Swaps in a nanobody against a halobacterial HxlR family regulator

The target is an HxlR family transcriptional regulator from Halobacteria, or possibly one domain of it.

Target sequence: MAETPDSATETADSSSPGHDCLCPLGGVMDLLSRRYAMQLVCVVDAIGPARYGDIEATFEEVSSSTLSTRLEELVDAGILSREQYDEIPPRVEYELTETGEELGERLEPLLRWAEEIDETELATGQSKER

Starting nanobody, numbered sequentially along the chain rather than by an antibody scheme: QVQLQESGGGLVQAGGSLRLSCVASGRISENTLFVWFRQAPGKERKFVAAIYKGLKMYAESVKGRFTISRDNAKNTVHLQMNSLKPEDTAVYYCHSRGRGSPDGYWGKGTQVTVSS

Predicted starting complex, target first:
């Protein structure tokens, strides 16, 4: 909530350029928060080097433009590398970079913890603790 | 090499539940991607759900009704299917993929039939 008049300093800006919020999403965190970004890192970690069609097979309900945009963003951020081989037709493959591999390693504990939370919630039906 | 065997299919009334299992044998690691696909008669095989480490992904048509899970101790992946509908009728296939095997491995499938 923007706190307008007398708290204007705070309300003028939870969204100010250059200010941190309590949960900043700058840099790599902003990219990972985008739809399918984390899933793409995980799929390429699992099956790379992989062609676009191999990756698309896991993302049935994603438009080609959305998937291509996400892949391009991950390449531009240095998380994935895109290699084109001189074949007919040209073969293009995606693979994690060294930075992407490090990202995957740092995400792994979070992903395991999230799986444990989901299993506990399903078993008890309503638990959201931990 | 990986071998996959599905089980748990059958005939169930609409609104009912089934739990599918896929037991994997052979060379399996924590880095193996598991996917459930389904194929209705005369239709293309379609994505249902996937699990990689802690990440779970679902087709829109099954979100909120199906849950994928993995038991690493038993090399088993489960698909809990609740609130089943006749359109869920299909052969369900377990699929696994890993580095160096981008084509992956497929199970033989298990039939799920949901009657009205």
């Amino acid at each position: 909530m923007a706190e307008t008049p007398d708290s204007a300093t705070e309300t003028a800006d939870s969204s100010s350029p250059g200010h941190d919020c309590l949960c900043p999403l700058g840099g790599v965190m902003d990219l990972l928060s985008r739809r399918y970004a984390m899933q793409l890192v995980c799929v390429v970690d699992a099956i790379g080097p992989a062609r676009y069609g191999d990756i698309e097979a896991t993302f049935e309900e994603v438009s080609s433009s959305t998937l291509s945009t996400r892949l391009e963003e991950l390449v531009d951020a240095g998380i994935l590398s895109r290699e084109q081989y001189d074949e007919i037709p040209p073969r293009v493959e995606y693979e994690l970079t060294e930075t992407g591999e490090e990202l995957g390693e740092r995400l792994e504990p979070l992903l395991r913890w999230a799986e444990e939370i989901d299993e506990t919630e399903l078993a008890t039906g309503q638990s959201k603790e931990r | 090499q990986v071998q996959l065997q599905e089980s748990g299919g059958g005939l169930v009334q609409a609104g009912g539940s089934l739990r599918l299992s896929c037991v994997a044998s052979g060379r399996i690691s924590e880095n193996t991607l598991f996917v459930w696909f389904r194929q209705a008669p005369g239709k293309e095989r379609k994505f249902v759900a996937a699990i990689y480490k802690g990440l779970k992904m679902y087709a829109e048509s099954v979100k909120g009704r199906f849950t994928i899970s993995r038991d690493n101790a038993k090399n088993t992946v489960h698909l809990q299917m609740n609130s089943l509908k006749p359109e869920d009728t299909a052969v369900y296939y377990c699929h696994s993929r890993g580095r160096g095997s981008p084509d992956g491995y497929w199970g033989k499938g298990t039939q799920v039939t949901v009657s009205s």

All structures and binding effects described here are predicted by computation, and none has been measured.

Candidate 1. For the R99V variant, the predicted strength of binding shrinks sharply. In the starting design, R99 in the binder's CDR3 hydrogen-bonds to the backbone of target D45 and forms a salt bridge with target E95. Valine is short, branched and nonpolar, so its side chain can do neither. The variant has no reliable docked position, which leaves us unable to tell whether the missing bonds or the valine itself is responsible. The starting sequence remains the working design.

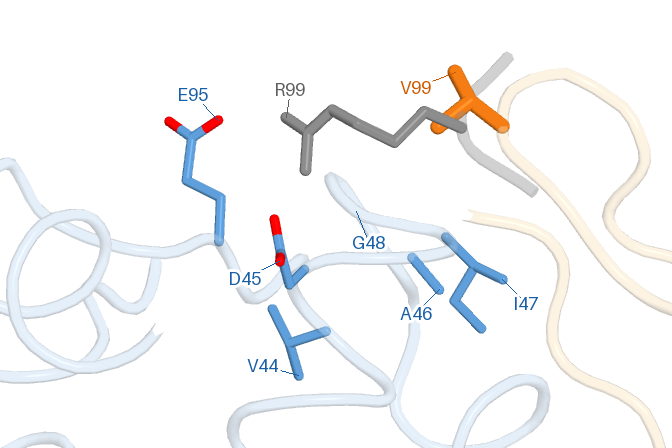
R99V near target D45, A46, G48 and E95, with the old side chain in gray, the new one in orange and target residues in blue. In every panel, a dashed line is a polar contact in that particular model; the discussion ignores those that don't recur across predictions.

Candidate 2. If the binder is given E30I, it will likely bind the target much as before. E30, in CDR1, lies near target E108, and both are negatively charged. Isoleucine removes that pairing but finds no lasting contact of its own, and the salt bridge from binder R99 to target E95 also disappears. Either these changes offset each other or neither matters much. The swap is not kept.

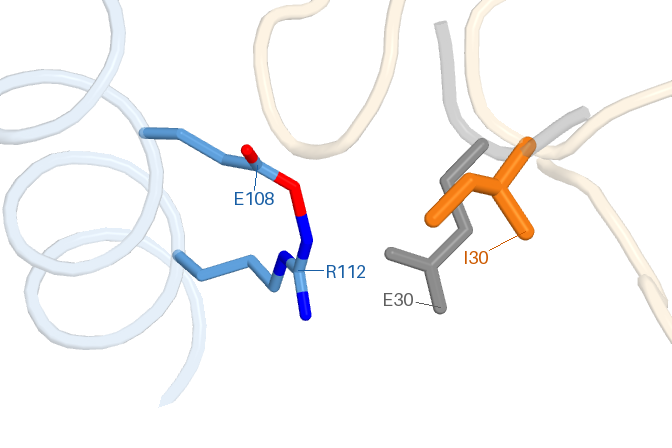
E30I with target E108 and R112.

Candidate 3. With Y52G, binding to the target drops steeply in the model. The tyrosine, in CDR2, rests against C42, D45 and A46 on a target helix and hydrogen-bonds to D45. Glycine removes the whole side chain and makes the backbone more flexible, and the complex no longer settles into a dependable arrangement. The likely lesson is that this patch of helix needs covering, so Y52 stays.

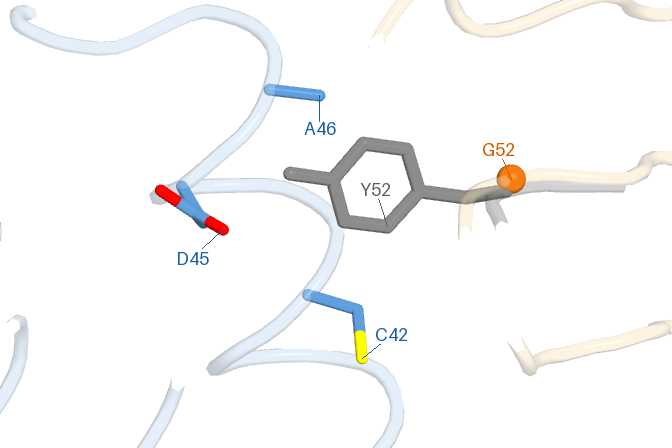
Y52G laid onto the earlier design's pose, beside target C42, D45 and A46.

Candidate 4. Under N31P/L55S, the predicted affinity moves far downward. N31 in CDR1 only grazes target A46, whereas L55 in CDR2 sits against target Q39 and C42. Serine would give up most of the leucine's nonpolar surface, and proline could force CDR1 into a different shape. The variant cannot be placed on the target with confidence, and because the swaps arrive together, neither can be blamed alone. Both are dropped.

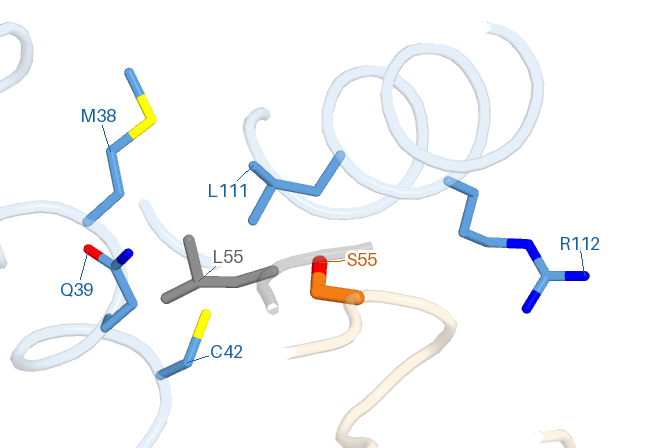
L55S among target M38, Q39, C42, L111 and R112.

Candidate 5. Compared with the working design, S101N is predicted to bind better. Neither the serine nor the asparagine at this CDR3 position keeps a consistent contact with the target, and the only change noted elsewhere is the loss of the salt bridge between binder R99 and target E95. The contacts do not explain the gain, though an effect on the loop's shape is possible. S101N joins the working design.

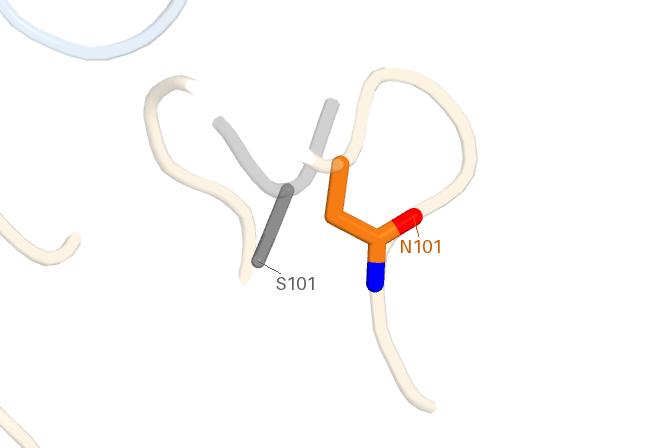
S101N, with no target residue close enough to be drawn.

Candidate 6. On the computed evidence, R97I is a large loss for binding. R97, in CDR3, now lies against target I47 and hydrogen-bonds to the backbone of target D54. Isoleucine might seem a natural partner for I47, but it only brushes that residue and cannot make the hydrogen bond. A new contact between binder L33 and target A46 does not make up the difference. A stiff, branched, nonpolar side chain may fit poorly at this point in the loop, and the swap is set aside.

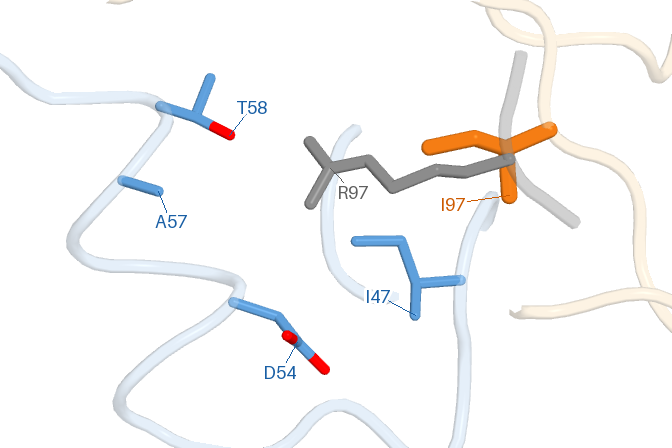
R97I with target I47, D54, A57 and T58.

Candidate 7. For the A50Q variant, the modelled strength of binding shrinks. Binder A50, in CDR2, makes only glancing contact with target T58, and the longer glutamine adds an equally faint touch on target V43. Meanwhile binder M57 loses its packing against V43, and binder K56 loses its salt bridge to target E119. The extra bulk seems to disturb useful neighbors while adding little itself. The working design keeps its alanine.

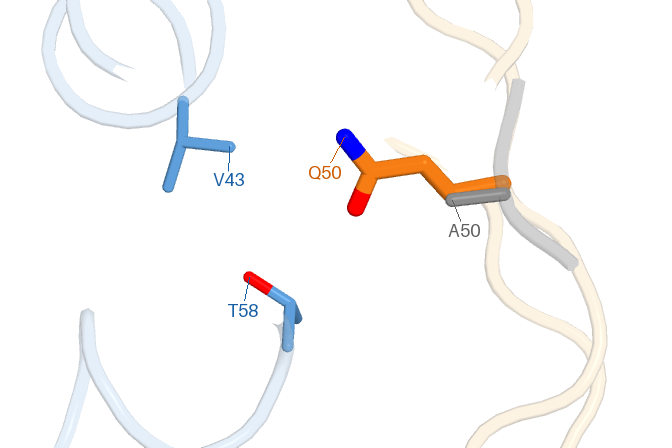
A50Q with target V43 and T58.

Candidate 8. If the binder is given R97S, it will likely bind the target better. Like isoleucine, serine gives up the hydrogen bond to the backbone of target D54 and hardly reaches target I47, so losing the arginine's contacts cannot by itself explain candidate 6. This time binder P102 comes to rest against D54, and binder D103 also approaches it despite their shared negative charge. A small polar residue plausibly lets CDR3 settle against the target in a way that isoleucine does not. R97S is carried forward alongside S101N.

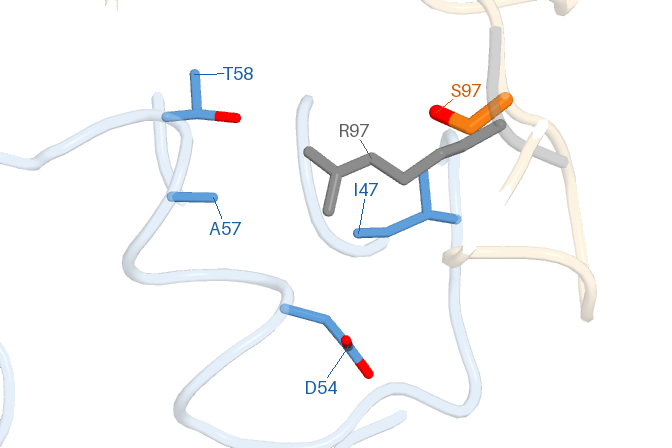
R97S with target I47, D54, A57 and T58.

Candidate 9. With G54A/G98S, binding to the target rises in the model. In CDR2, G54 only skims target R112 and E115, while the alanine's methyl group nestles against L111 and R112 on that helix. In CDR3, position 98 stays in light contact with target A46 and I47 as either glycine or serine. Binder E60 also ends up near the like-charged target E61. The new nonpolar contact makes A54 the more obvious contributor, but this candidate cannot separate the swaps. Both enter the working design.

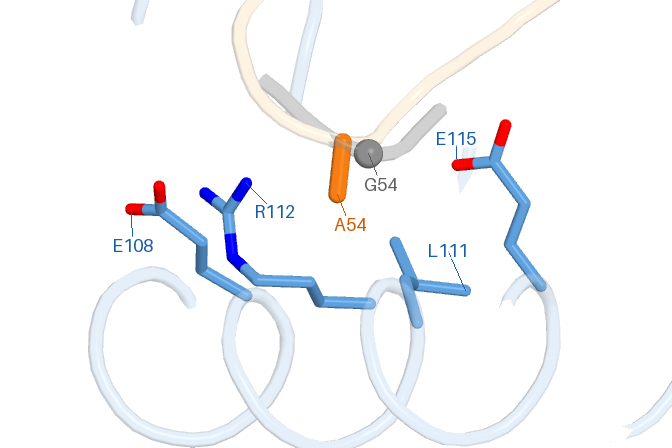
G54A with target E108, L111, R112 and E115.

Candidate 10. Under G100Y/P102I, the predicted affinity hardly moves. In CDR3, G100 makes a backbone-to-backbone hydrogen bond with target G48, which the tyrosine loses without finding another stable partner. I102 keeps the proline's contacts with target I47 and D54 and extends to target A50. Binder R99 trades its current salt bridge with target D45 for one with E95 and bonds to the G48 backbone, while binder D103 moves away from target D54. The gains and losses appear to cancel, and neither swap is retained.

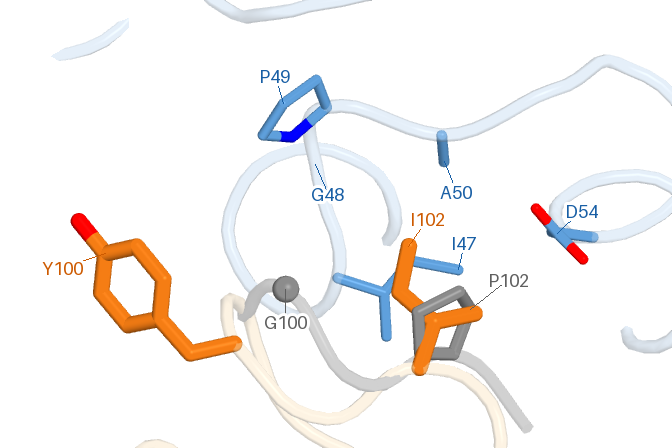
G100Y/P102I with target I47, G48, P49, A50 and D54.

Candidate 11. Compared with the working design, L33W is predicted to bind far worse. L33, in CDR1, makes a nonpolar contact with target I47. Tryptophan is also hydrophobic but much larger, and the variant yields no trustworthy binding position. The probable reason is that the space beside I47 suits a leucine and cannot take a rigid double ring. L33 stays.

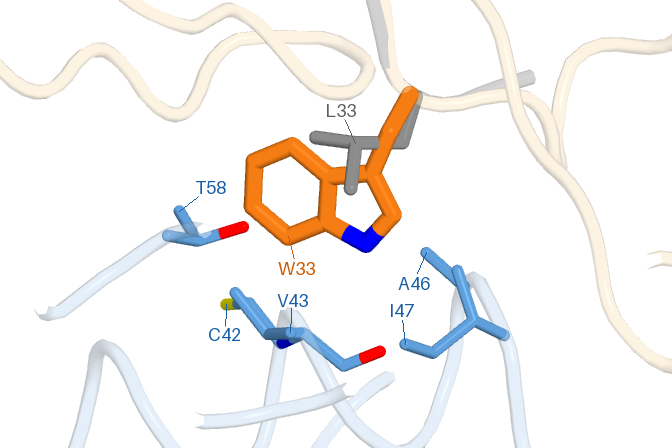
L33W laid onto the earlier design's pose, among target C42, V43, A46, I47 and T58.

Candidate 12. As far as the predictions go, K56R makes no real difference to binding. The CDR2 lysine lies along target E115 and forms a salt bridge with it, and arginine does the same. Either long, positive side chain therefore seems to suit this acidic spot. Elsewhere, a salt bridge from binder E60 to target R35 is lost at no evident cost. The working design keeps K56.

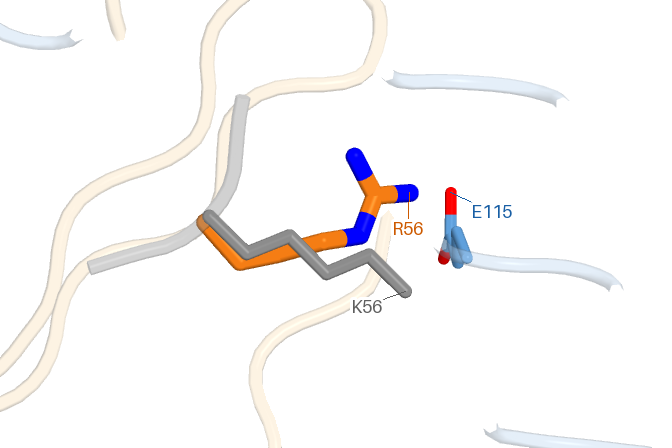
K56R with target E115.

Candidate 13. For the R99S variant, the predicted strength of binding persists. By this stage R99 has a salt bridge with target D45, a hydrogen bond to the D45 backbone, and a backbone-to-backbone bond with target A46. Serine keeps the A46 bond and replaces the D45 contacts with a hydrogen bond to the backbone of target G48, while the bridge from binder E60 to target R35 again goes. The positive charge thus looks dispensable here. Set beside R99V, this suggests that the position wants a polar side chain able to bond to the target's backbone, although valine was tried in an earlier design. R99 remains.

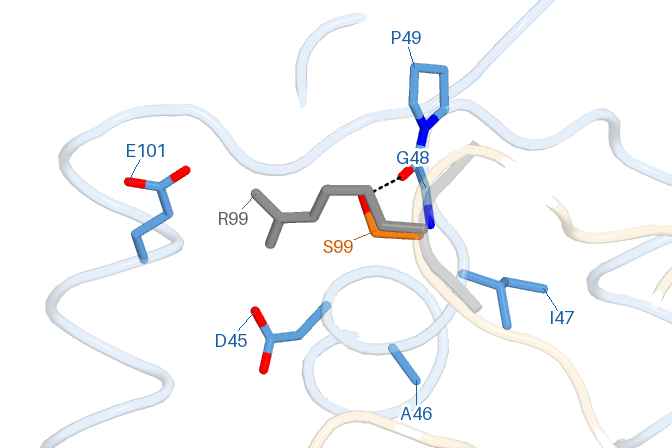
R99S with target D45, A46, I47, G48, P49 and E101.

Candidate 14. If the binder is given L33E/K53S, it will likely bind the target much worse. The CDR1 swap puts a negative charge where L33 meets the hydrophobic target I47. The CDR2 swap removes K53, which forms salt bridges with target D45 and E108 and lies along E108. Either could be costly on such an acidic surface, and no convincing docked arrangement emerges to show how the damage is shared. Neither is kept.

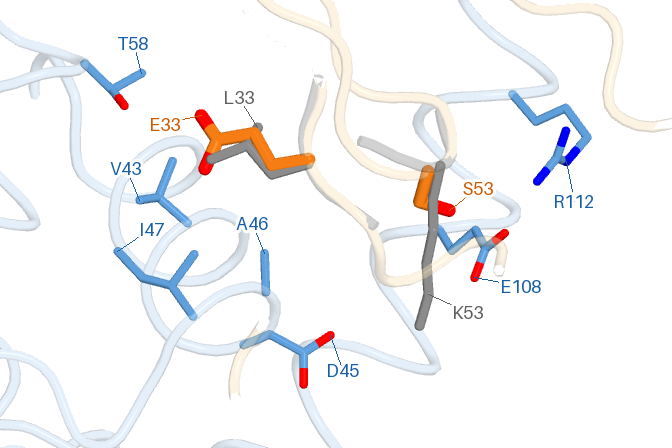
L33E/K53S laid onto the earlier design's pose, with target D45, I47, T58 and E108 among the residues drawn.

Candidate 15. With S98G, binding to the target holds steady in the model. Both residues only brush target A46 and I47, though with glycine, binder G100 gains a backbone-to-backbone hydrogen bond to I47. This swap undoes half of candidate 9 and so isolates the other half. Since the benefit survives without S98, it most likely comes from G54A. The working design keeps S98, as reverting offers no clear gain.

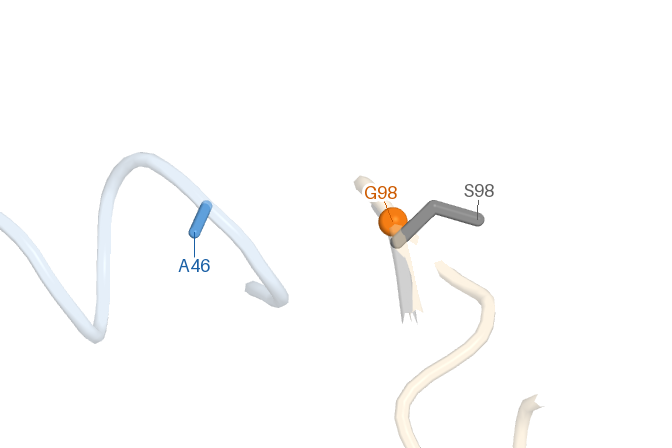
S98G with target A46.

Candidate 16. Under S98R, the computed affinity does not move appreciably. Despite its length and charge, arginine makes the same faint contact with target A46 and I47 and finds no acidic partner. With glycine, serine and arginine all faring alike, the side chain at this CDR3 position probably contributes little to the interface. The swap is not adopted.

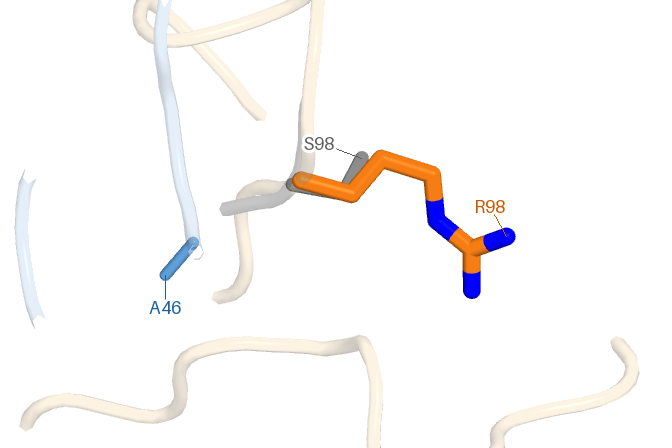
S98R with target A46.

Candidate 17. Compared with the working design, Y52W is predicted to bind about equally well. Tryptophan covers the same target residues, C42, D45 and A46, but lacks the tyrosine's hydrogen bond to D45. The salt bridges from binder K53 to target D45 and from binder E60 to target R35 also go, while binder G100 gains a backbone bond to target I47 and binder P102 reaches target A50. Taken with Y52G, this suggests that broad aromatic coverage matters more than the hydroxyl group. Y52 is retained.

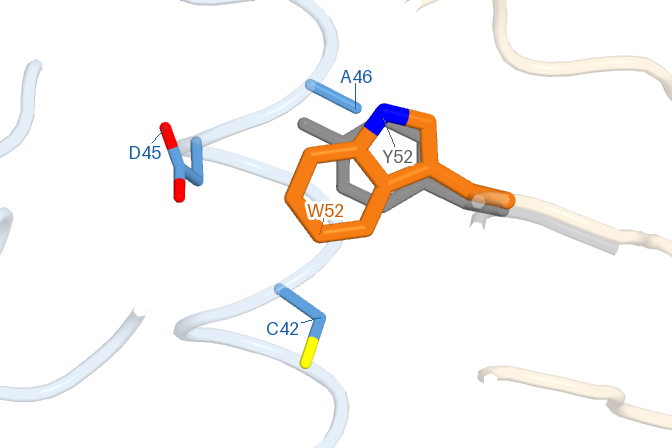
Y52W with target C42, D45 and A46.

Candidate 18. By the model's account, A54E is a loss for binding. Glutamate still lies against target R112, but it forms no salt bridge there and gives up the alanine's contact with target L111. Binder L55, M57 and E60 lose their packing against target Q39, F59 and E61, respectively, and binder F37 gains a contact with target A57. A larger, acidic side chain, with target E108 and E115 nearby, probably pushes CDR2 out of its seat. A54 stays.

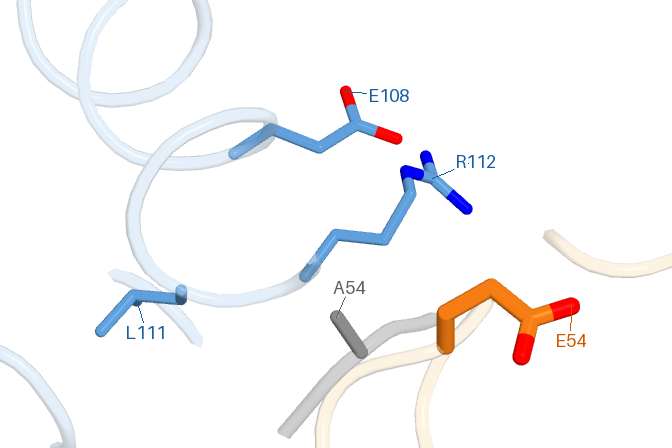
A54E with target E108, L111 and R112.

The best design overall is the one reached at candidate 9, carrying G54A/R97S/G98S/S101N. It is predicted to bind far better than the starting nanobody, and its interface is modelled with confidence.

Final sequence: QVQLQESGGGLVQAGGSLRLSCVASGRISENTLFVWFRQAPGKERKFVAAIYKALKMYAESVKGRFTISRDNAKNTVHLQMNSLKPEDTAVYYCHSSSRGNPDGYWGKGTQVTVSS

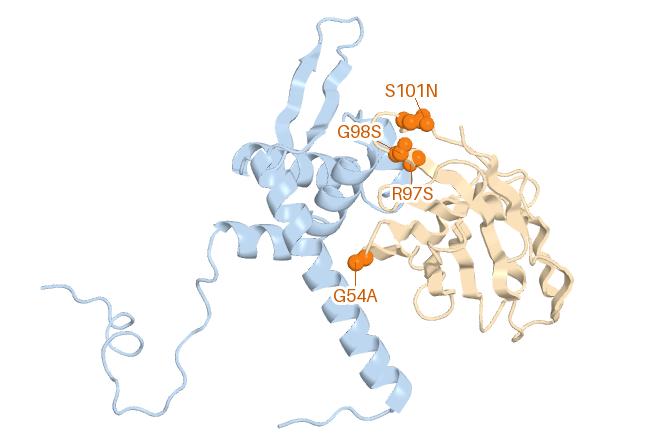
The whole final complex, with the target in pale blue, the binder in pale orange and the side chains that differ from the start as orange spheres.

The predictions favor a binder that covers the target's helix from Q39 to I47 with well-sized nonpolar side chains. That means an aromatic residue at binder position 52 over target C42, D45 and A46, and a leucine at 33 against target I47. Small residues are preferred at binder positions 50 and 54, where A54 meets target L111 and R112. A positive side chain at 56, lysine or arginine, suits target E115. Binder K53 and L55 are worth preserving, though each was changed only as part of a pair. Framework residues F47 and E60 complete the interface around target T58 to E61, but were not varied.

In CDR3, the predictions favor serine at 97, a polar residue such as arginine or serine at 99 to bond to the target's backbone between D45 and G48, and asparagine at 101, for reasons the contacts do not reveal. Binder positions 30 and 98 appear tolerant. The choices to avoid are branched nonpolar residues at 97 and 99, glycine at 52, extra bulk at 33 or 50, and glutamate at 54.